Tuning an antibody Fv against Burkholderia SecA

The target was a sequence from the Burkholderia preprotein translocase subunit SecA, possibly a single domain of it. Its site comprised two helical segments, the strands and loops between them, and the N-terminus.

Target sequence: MMLTPHELSTLLCVARSPEGVDVANPEFASLVEMGLAMTVDRGQPSVPGSLLTSRGRALLERIACARASGARRH

Starting Fv: VH: EVQLVQSGAEVKKPGESLKISCKGSGYSLTSPEIGWVRQMPGKGLEWMGIIDIDTSAKRYSPSFQGQVTISADKSITTAYLQWSSLKASDTAMYYCARVMTYSYSSNYDLWGQGTLVTVSS VL: DIVMTQTPLSSPVTLGQPASISCRSSQSLVDPLGILLLSWLQQRPGQPPRLLIYEGSKRFSGVPDRFSGSGAGTDFTLKISRVEAEDVGVYYCMQTVRIPSTFGGGTKVEIK

Every structure and binding outcome described here was computed, and nothing was measured. Binder residues are marked HC for the heavy chain or LC for the light chain, and numbering is sequential along each chain. Each round tested one mutation against the parent, the best design up to that point.

Round 1 tested HC Y104M in CDR-H3, and with this mutation predicted binding weakened. The tyrosine had rested on target A58 and L59. Methionine kept both contacts, reached target R62 and made a backbone hydrogen bond to target R55. Elsewhere, LC P32 gained contacts while HC S106 lost its packing on target R55. The contacts alone did not explain the decline, and the mutation was dropped.

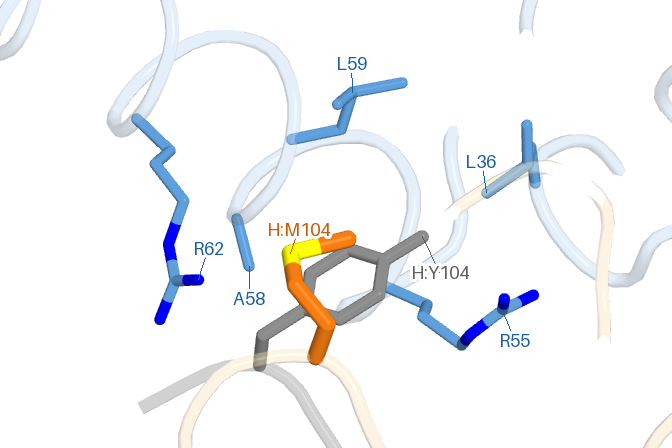
HC Y104M, with the old side chain in gray, the new one in orange, and target L36, R55, A58, L59 and R62 in blue. These views use one predicted model apiece and draw its polar contacts as dashes; the text follows the consensus of the predictions, so the two can differ.

In round 2, introducing LC L37Y into CDR-L1 sharply lowered the predicted affinity. The leucine had lain against target R55, an arginine that also formed a salt bridge with LC D31. The variant could not be placed reliably on the target, so its contacts were unknown. A bulky ring may have crowded the arginine. Leucine stayed.

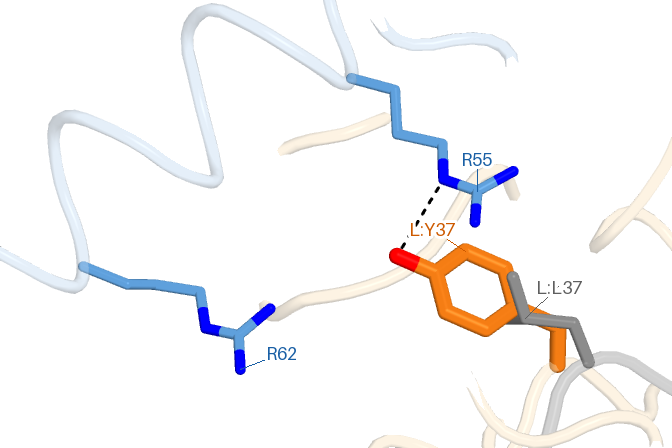
LC L37Y beside target R55 and R62.

When the binder underwent HC Y104W in round 3, its complex was predicted to form less readily. No dependable structure emerged to compare with the tyrosine's packing on target A58 and L59. The larger indole may have fitted this helical surface poorly, and tyrosine was kept.

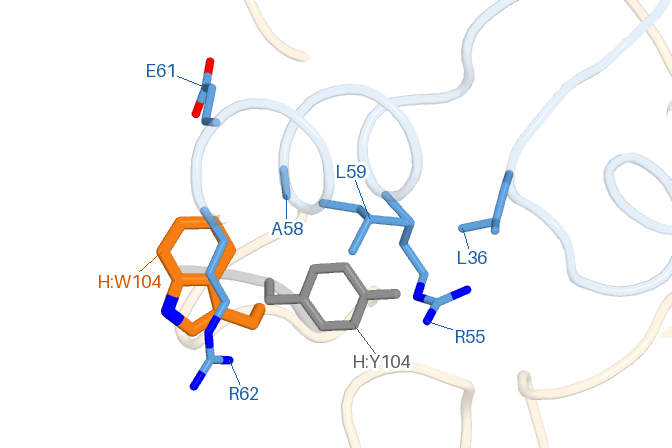
HC Y104W near target R55, A58, L59 and R62.

For the HC A57D variant of round 4, modelled binding deteriorated greatly. This CDR-H2 alanine had sat against M38 on a target strand, whereas the aspartate variant gave no trustworthy model. Burying a carboxylate beside a nonpolar side chain strips it of water with little in return, a plausible reason for the loss. The mutation was discarded.

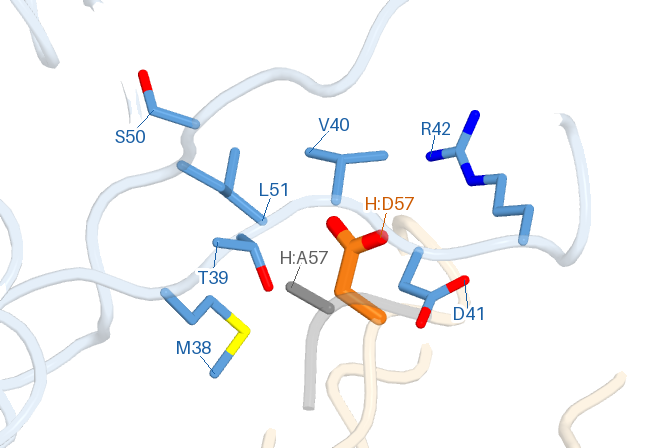
HC A57D among target M38, T39, V40, D41 and L51.

For LC R98I, made in CDR-L3 in round 5, predicted binding was about steady. The arginine's salt bridge with target E33 gave way to isoleucine packing against target M1, E33 and M34. Nonpolar contact apparently made up for the lost charge pair. With no clear gain, the parent kept its arginine.

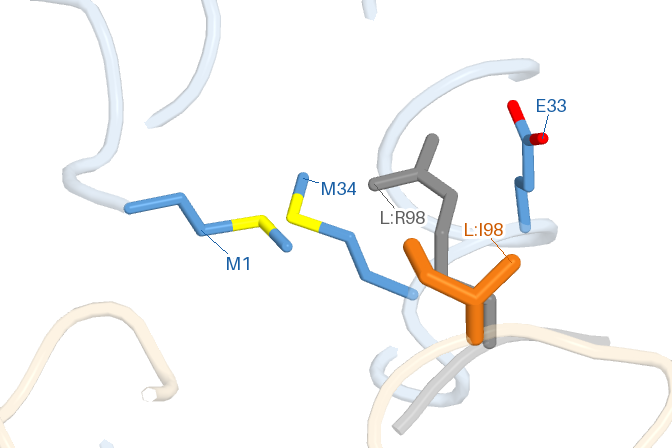
LC R98I with target M1, E33 and M34.

In round 6, prediction placed HC D52H in CDR-H2 roughly level with the parent. Aspartate had only grazed target M38, L52 and R57, and histidine grazed M38 alone. New hydrogen bonds appeared elsewhere, from HC E33 to target S54 and from HC Y104 to target R62, but brought no clear advantage. The parent was unchanged.

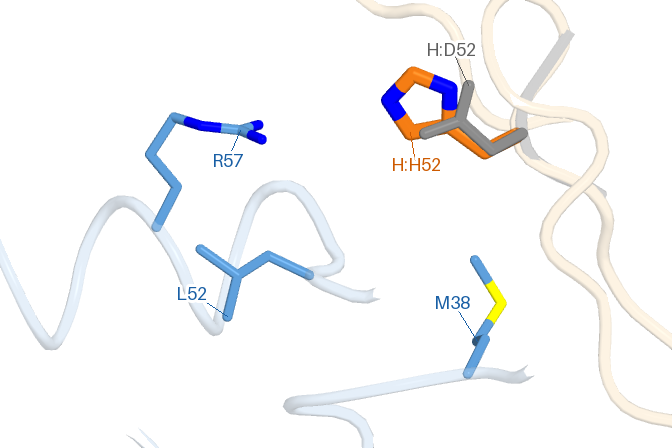
HC D52H near target M38, L52 and R57.

With HC D52E in round 7, computed binding weakened. Longer than aspartate by one methylene, glutamate turned a glancing contact with target R57 into a salt bridge, while HC T101 lost its packing on target S54. Surface salt bridges often yield little because both charges are already well hydrated, and this one may not have repaid the adjustment around it. Aspartate remained.

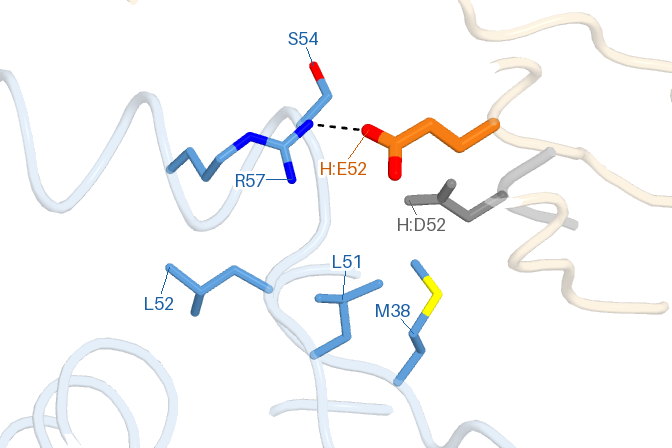
HC D52E with target M38, L52, S54 and R57.

Introducing HC P32Y into CDR-H1 in round 8 lowered the expected affinity. The proline had scarcely met target S54, and the variant's placement was too uncertain to interpret. Because proline restricts the backbone, it may have helped position its neighbor HC E33, which hydrogen bonded to the backbone of target S54. Proline was retained.

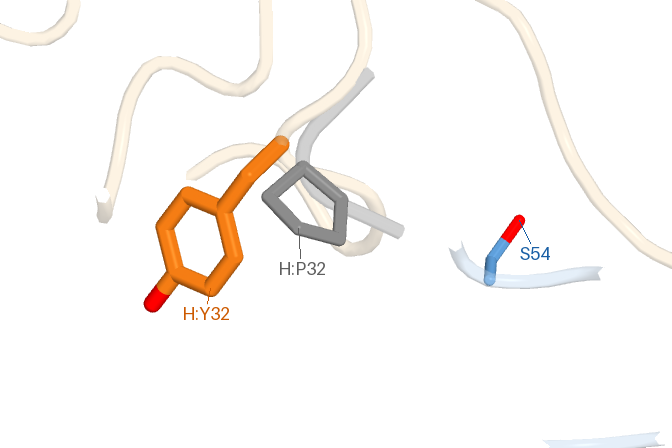
HC P32Y beside target S54.

When CDR-H2 took HC S56P in round 9, the complex was predicted to form about as readily as before. Serine had brushed target T39 and V40, and proline brushed only V40, while HC Y104 gained a hydrogen bond to target R62. This peripheral position seemed to tolerate a stiffer backbone without profiting from it, and the mutation was not adopted.

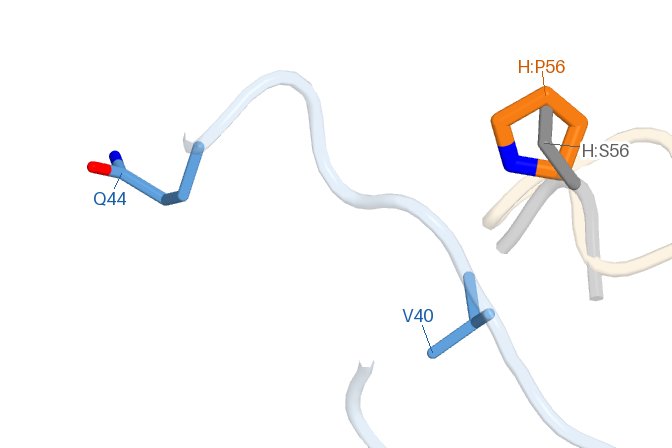
HC S56P near target V40 and Q44.

For the LC P32A variant of round 10, predicted binding persisted essentially unchanged. This CDR-L1 proline had packed against target M2 and L3. Alanine gave up that packing, but its backbone and that of LC V30 each hydrogen bonded to the backbone of target M1. One way of holding the N-terminus seemed to have replaced another, and the parent stood.

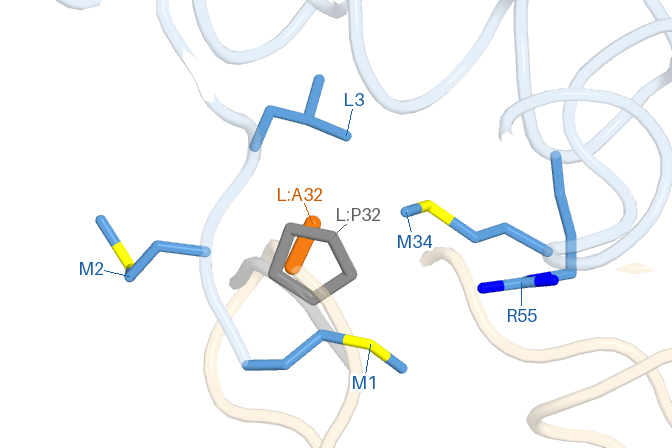
LC P32A with target M1, M2, L3 and M34.

For HC T55Q, made in CDR-H2 in round 11, predicted binding was higher. Threonine had leaned on target S50, whereas glutamine lay against the strand residue L51. Its longer side chain may have found a better packing partner in the leucine. The gain came even though HC T101 lost its packing on target S54 and R55, and HC S106 its packing on R55. This variant became the parent.

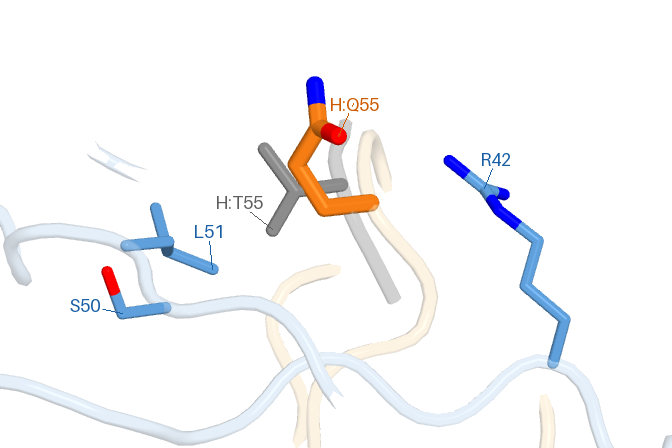
HC T55Q near target R42, S50 and L51.

In round 12, prediction placed HC Y104F below the new parent. Tyrosine now packed against target A58 and R62, and phenylalanine did the same, while HC T101 regained target S54. These contacts offered no reason for the loss. Since the two side chains differ only by a hydroxyl, that group probably contributed, perhaps by suiting the nearby target arginines. Tyrosine again stayed.

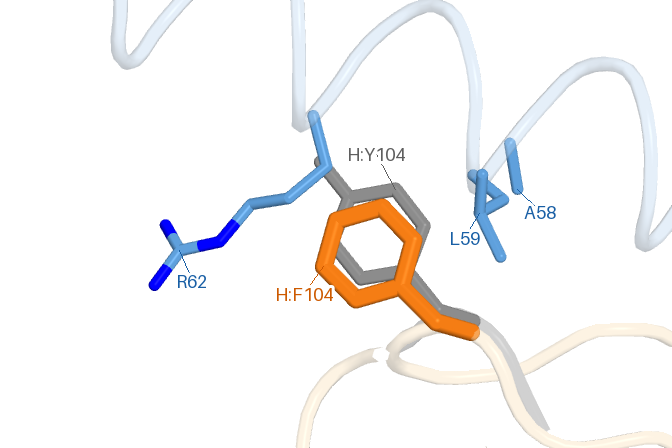
HC Y104F with target A58, L59 and R62.

With LC P32V in round 13, modelled binding improved. In the parent, proline touched target M2, L3 and L59. Valine kept these and added target M1, and HC S103 gained a hydrogen bond to target R62. Unlike alanine, the branched side chain seemed large enough to fill out this hydrophobic cluster. The mutation was carried forward alongside HC T55Q.

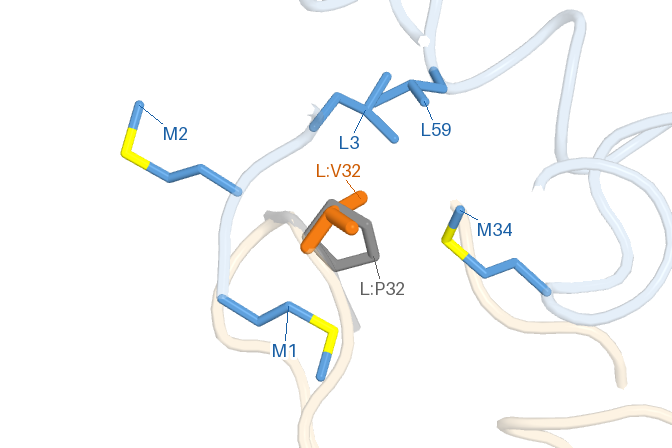
LC P32V among target M1, M2, L3, M34 and L59.

Introducing HC I50W into CDR-H2 in round 14 raised the predicted affinity. Isoleucine had hardly reached target M38, but tryptophan spread across target G35, M38 and T53, and LC I99 also settled against G35. Glycine leaves the backbone exposed, offering a surface that could suit a broad, flat ring. The mutation joined the parent.

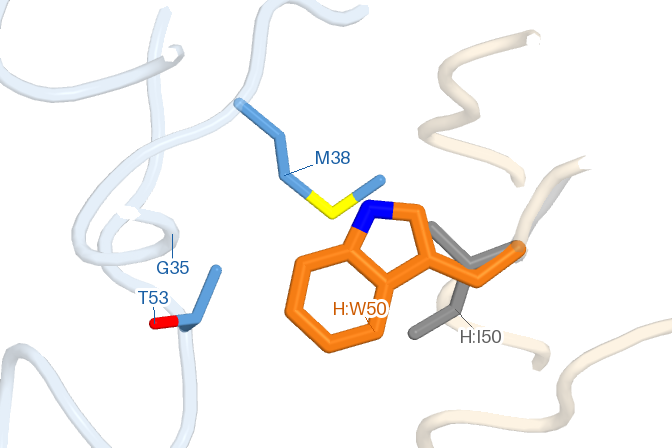
HC I50W with target G35, M38 and T53.

When that parent underwent HC W50L in round 15, the complex was expected to form less readily. Leucine held target M38 but not G35 or T53. Packing was also lost between HC A57 and target L51, LC V32 and target M1, and LC I99 and target G35. Hydrophobicity alone appeared insufficient here, and tryptophan was kept.

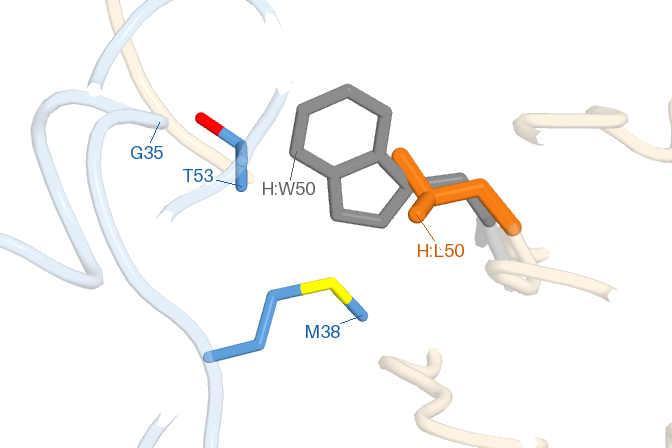
HC W50L beside target G35, M38 and T53.

For the LC I99H variant of round 16, computed binding deteriorated. Histidine preserved this CDR-L3 position's packing and backbone hydrogen bond with target E33 but lost target G35. HC W50 also lost G35, and LC V32 lost target M1. The more polar ring may have unsettled the nonpolar packing around the glycine, and isoleucine remained.

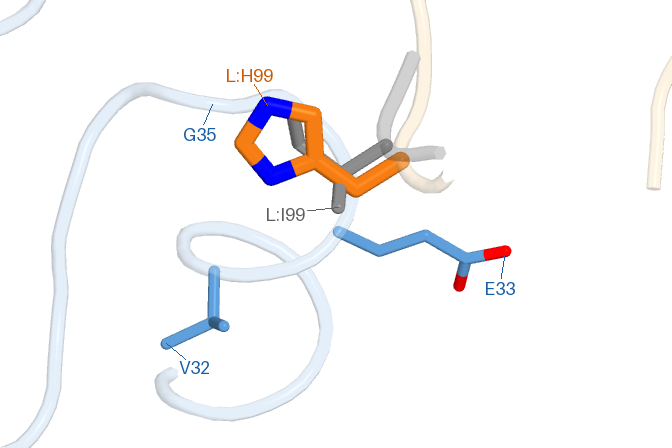
LC I99H near target V32, E33 and G35.

For HC W50Y in round 17, predicted binding was about steady. Tyrosine packed only against target M38, giving up G35 and T53 just as leucine had, so those contacts could not explain why the two fared differently. Taken together, the variants suggested that an aromatic ring mattered more than the full reach of tryptophan. The parent kept HC W50.

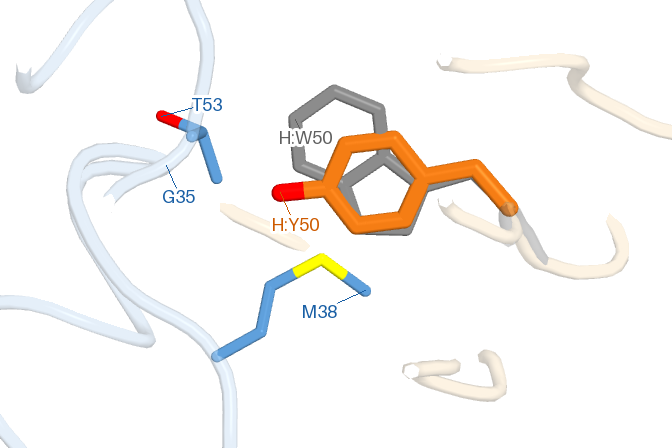
HC W50Y with target G35, M38 and T53.

In round 18, prediction placed HC S106W in CDR-H3 below the parent. Serine had only skimmed target R55. Tryptophan packed against target G35, T53 and R55 and hydrogen bonded to S54, and the LC T96 backbone gained a bond to R55. However, target R55 lost its salt bridge with LC D31 and its hydrogen bond with HC Y104, and HC W50 lost target G35. The ring probably displaced interactions worth more than its own, and serine stayed.

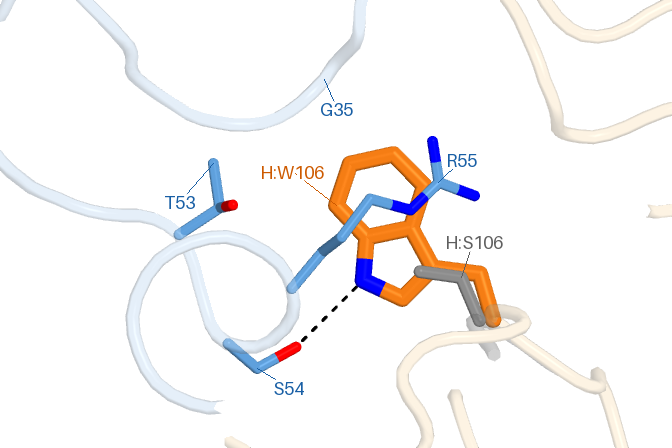
HC S106W among target G35, T53, S54 and R55.

The best design overall carried HC I50W/T55Q and LC P32V. It was predicted to bind far better than the starting Fv, and its interface was modelled with confidence.

Final Fv: VH: EVQLVQSGAEVKKPGESLKISCKGSGYSLTSPEIGWVRQMPGKGLEWMGWIDIDQSAKRYSPSFQGQVTISADKSITTAYLQWSSLKASDTAMYYCARVMTYSYSSNYDLWGQGTLVTVSS VL: DIVMTQTPLSSPVTLGQPASISCRSSQSLVDVLGILLLSWLQQRPGQPPRLLIYEGSKRFSGVPDRFSGSGAGTDFTLKISRVEAEDVGVYYCMQTVRIPSTFGGGTKVEIK

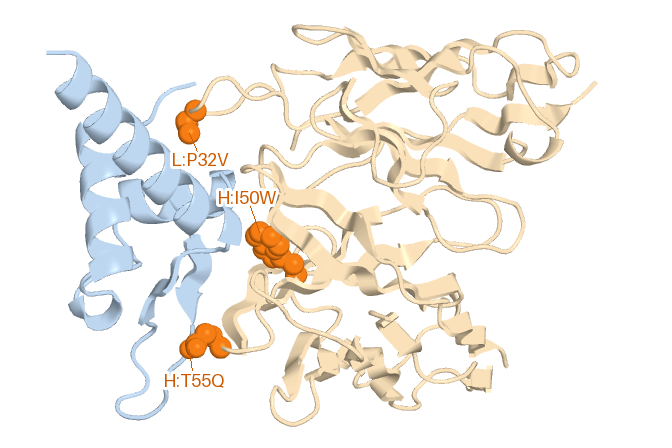
The whole final complex, with the target in pale blue, the binder in pale orange, and the side chains changed by HC I50W/T55Q and LC P32V as orange spheres.

Against this target, the predictions favored well-fitted packing. In CDR-H2, that meant tryptophan or tyrosine at HC 50 over target M38, glutamine at HC 55 against target L51, and the small, neutral HC A57 between those target residues. In the light chain, it meant valine at LC 32 against the target's hydrophobic N-terminus and isoleucine at LC 99 beside target E33 and G35. LC 98 accepted either a salt bridge or nonpolar packing.

Around target R55, the favored arrangement kept tyrosine at HC 104, leucine at LC 37, a small residue at HC 106 and the salt bridge from LC D31, although that aspartate was never itself varied. The predictions argued most strongly against an acid at HC 57 and a bulky ring at LC 37. They also disfavored tyrosine in place of HC P32, a longer acid at HC 52, and added bulk that won new contacts by breaking those already holding target R55.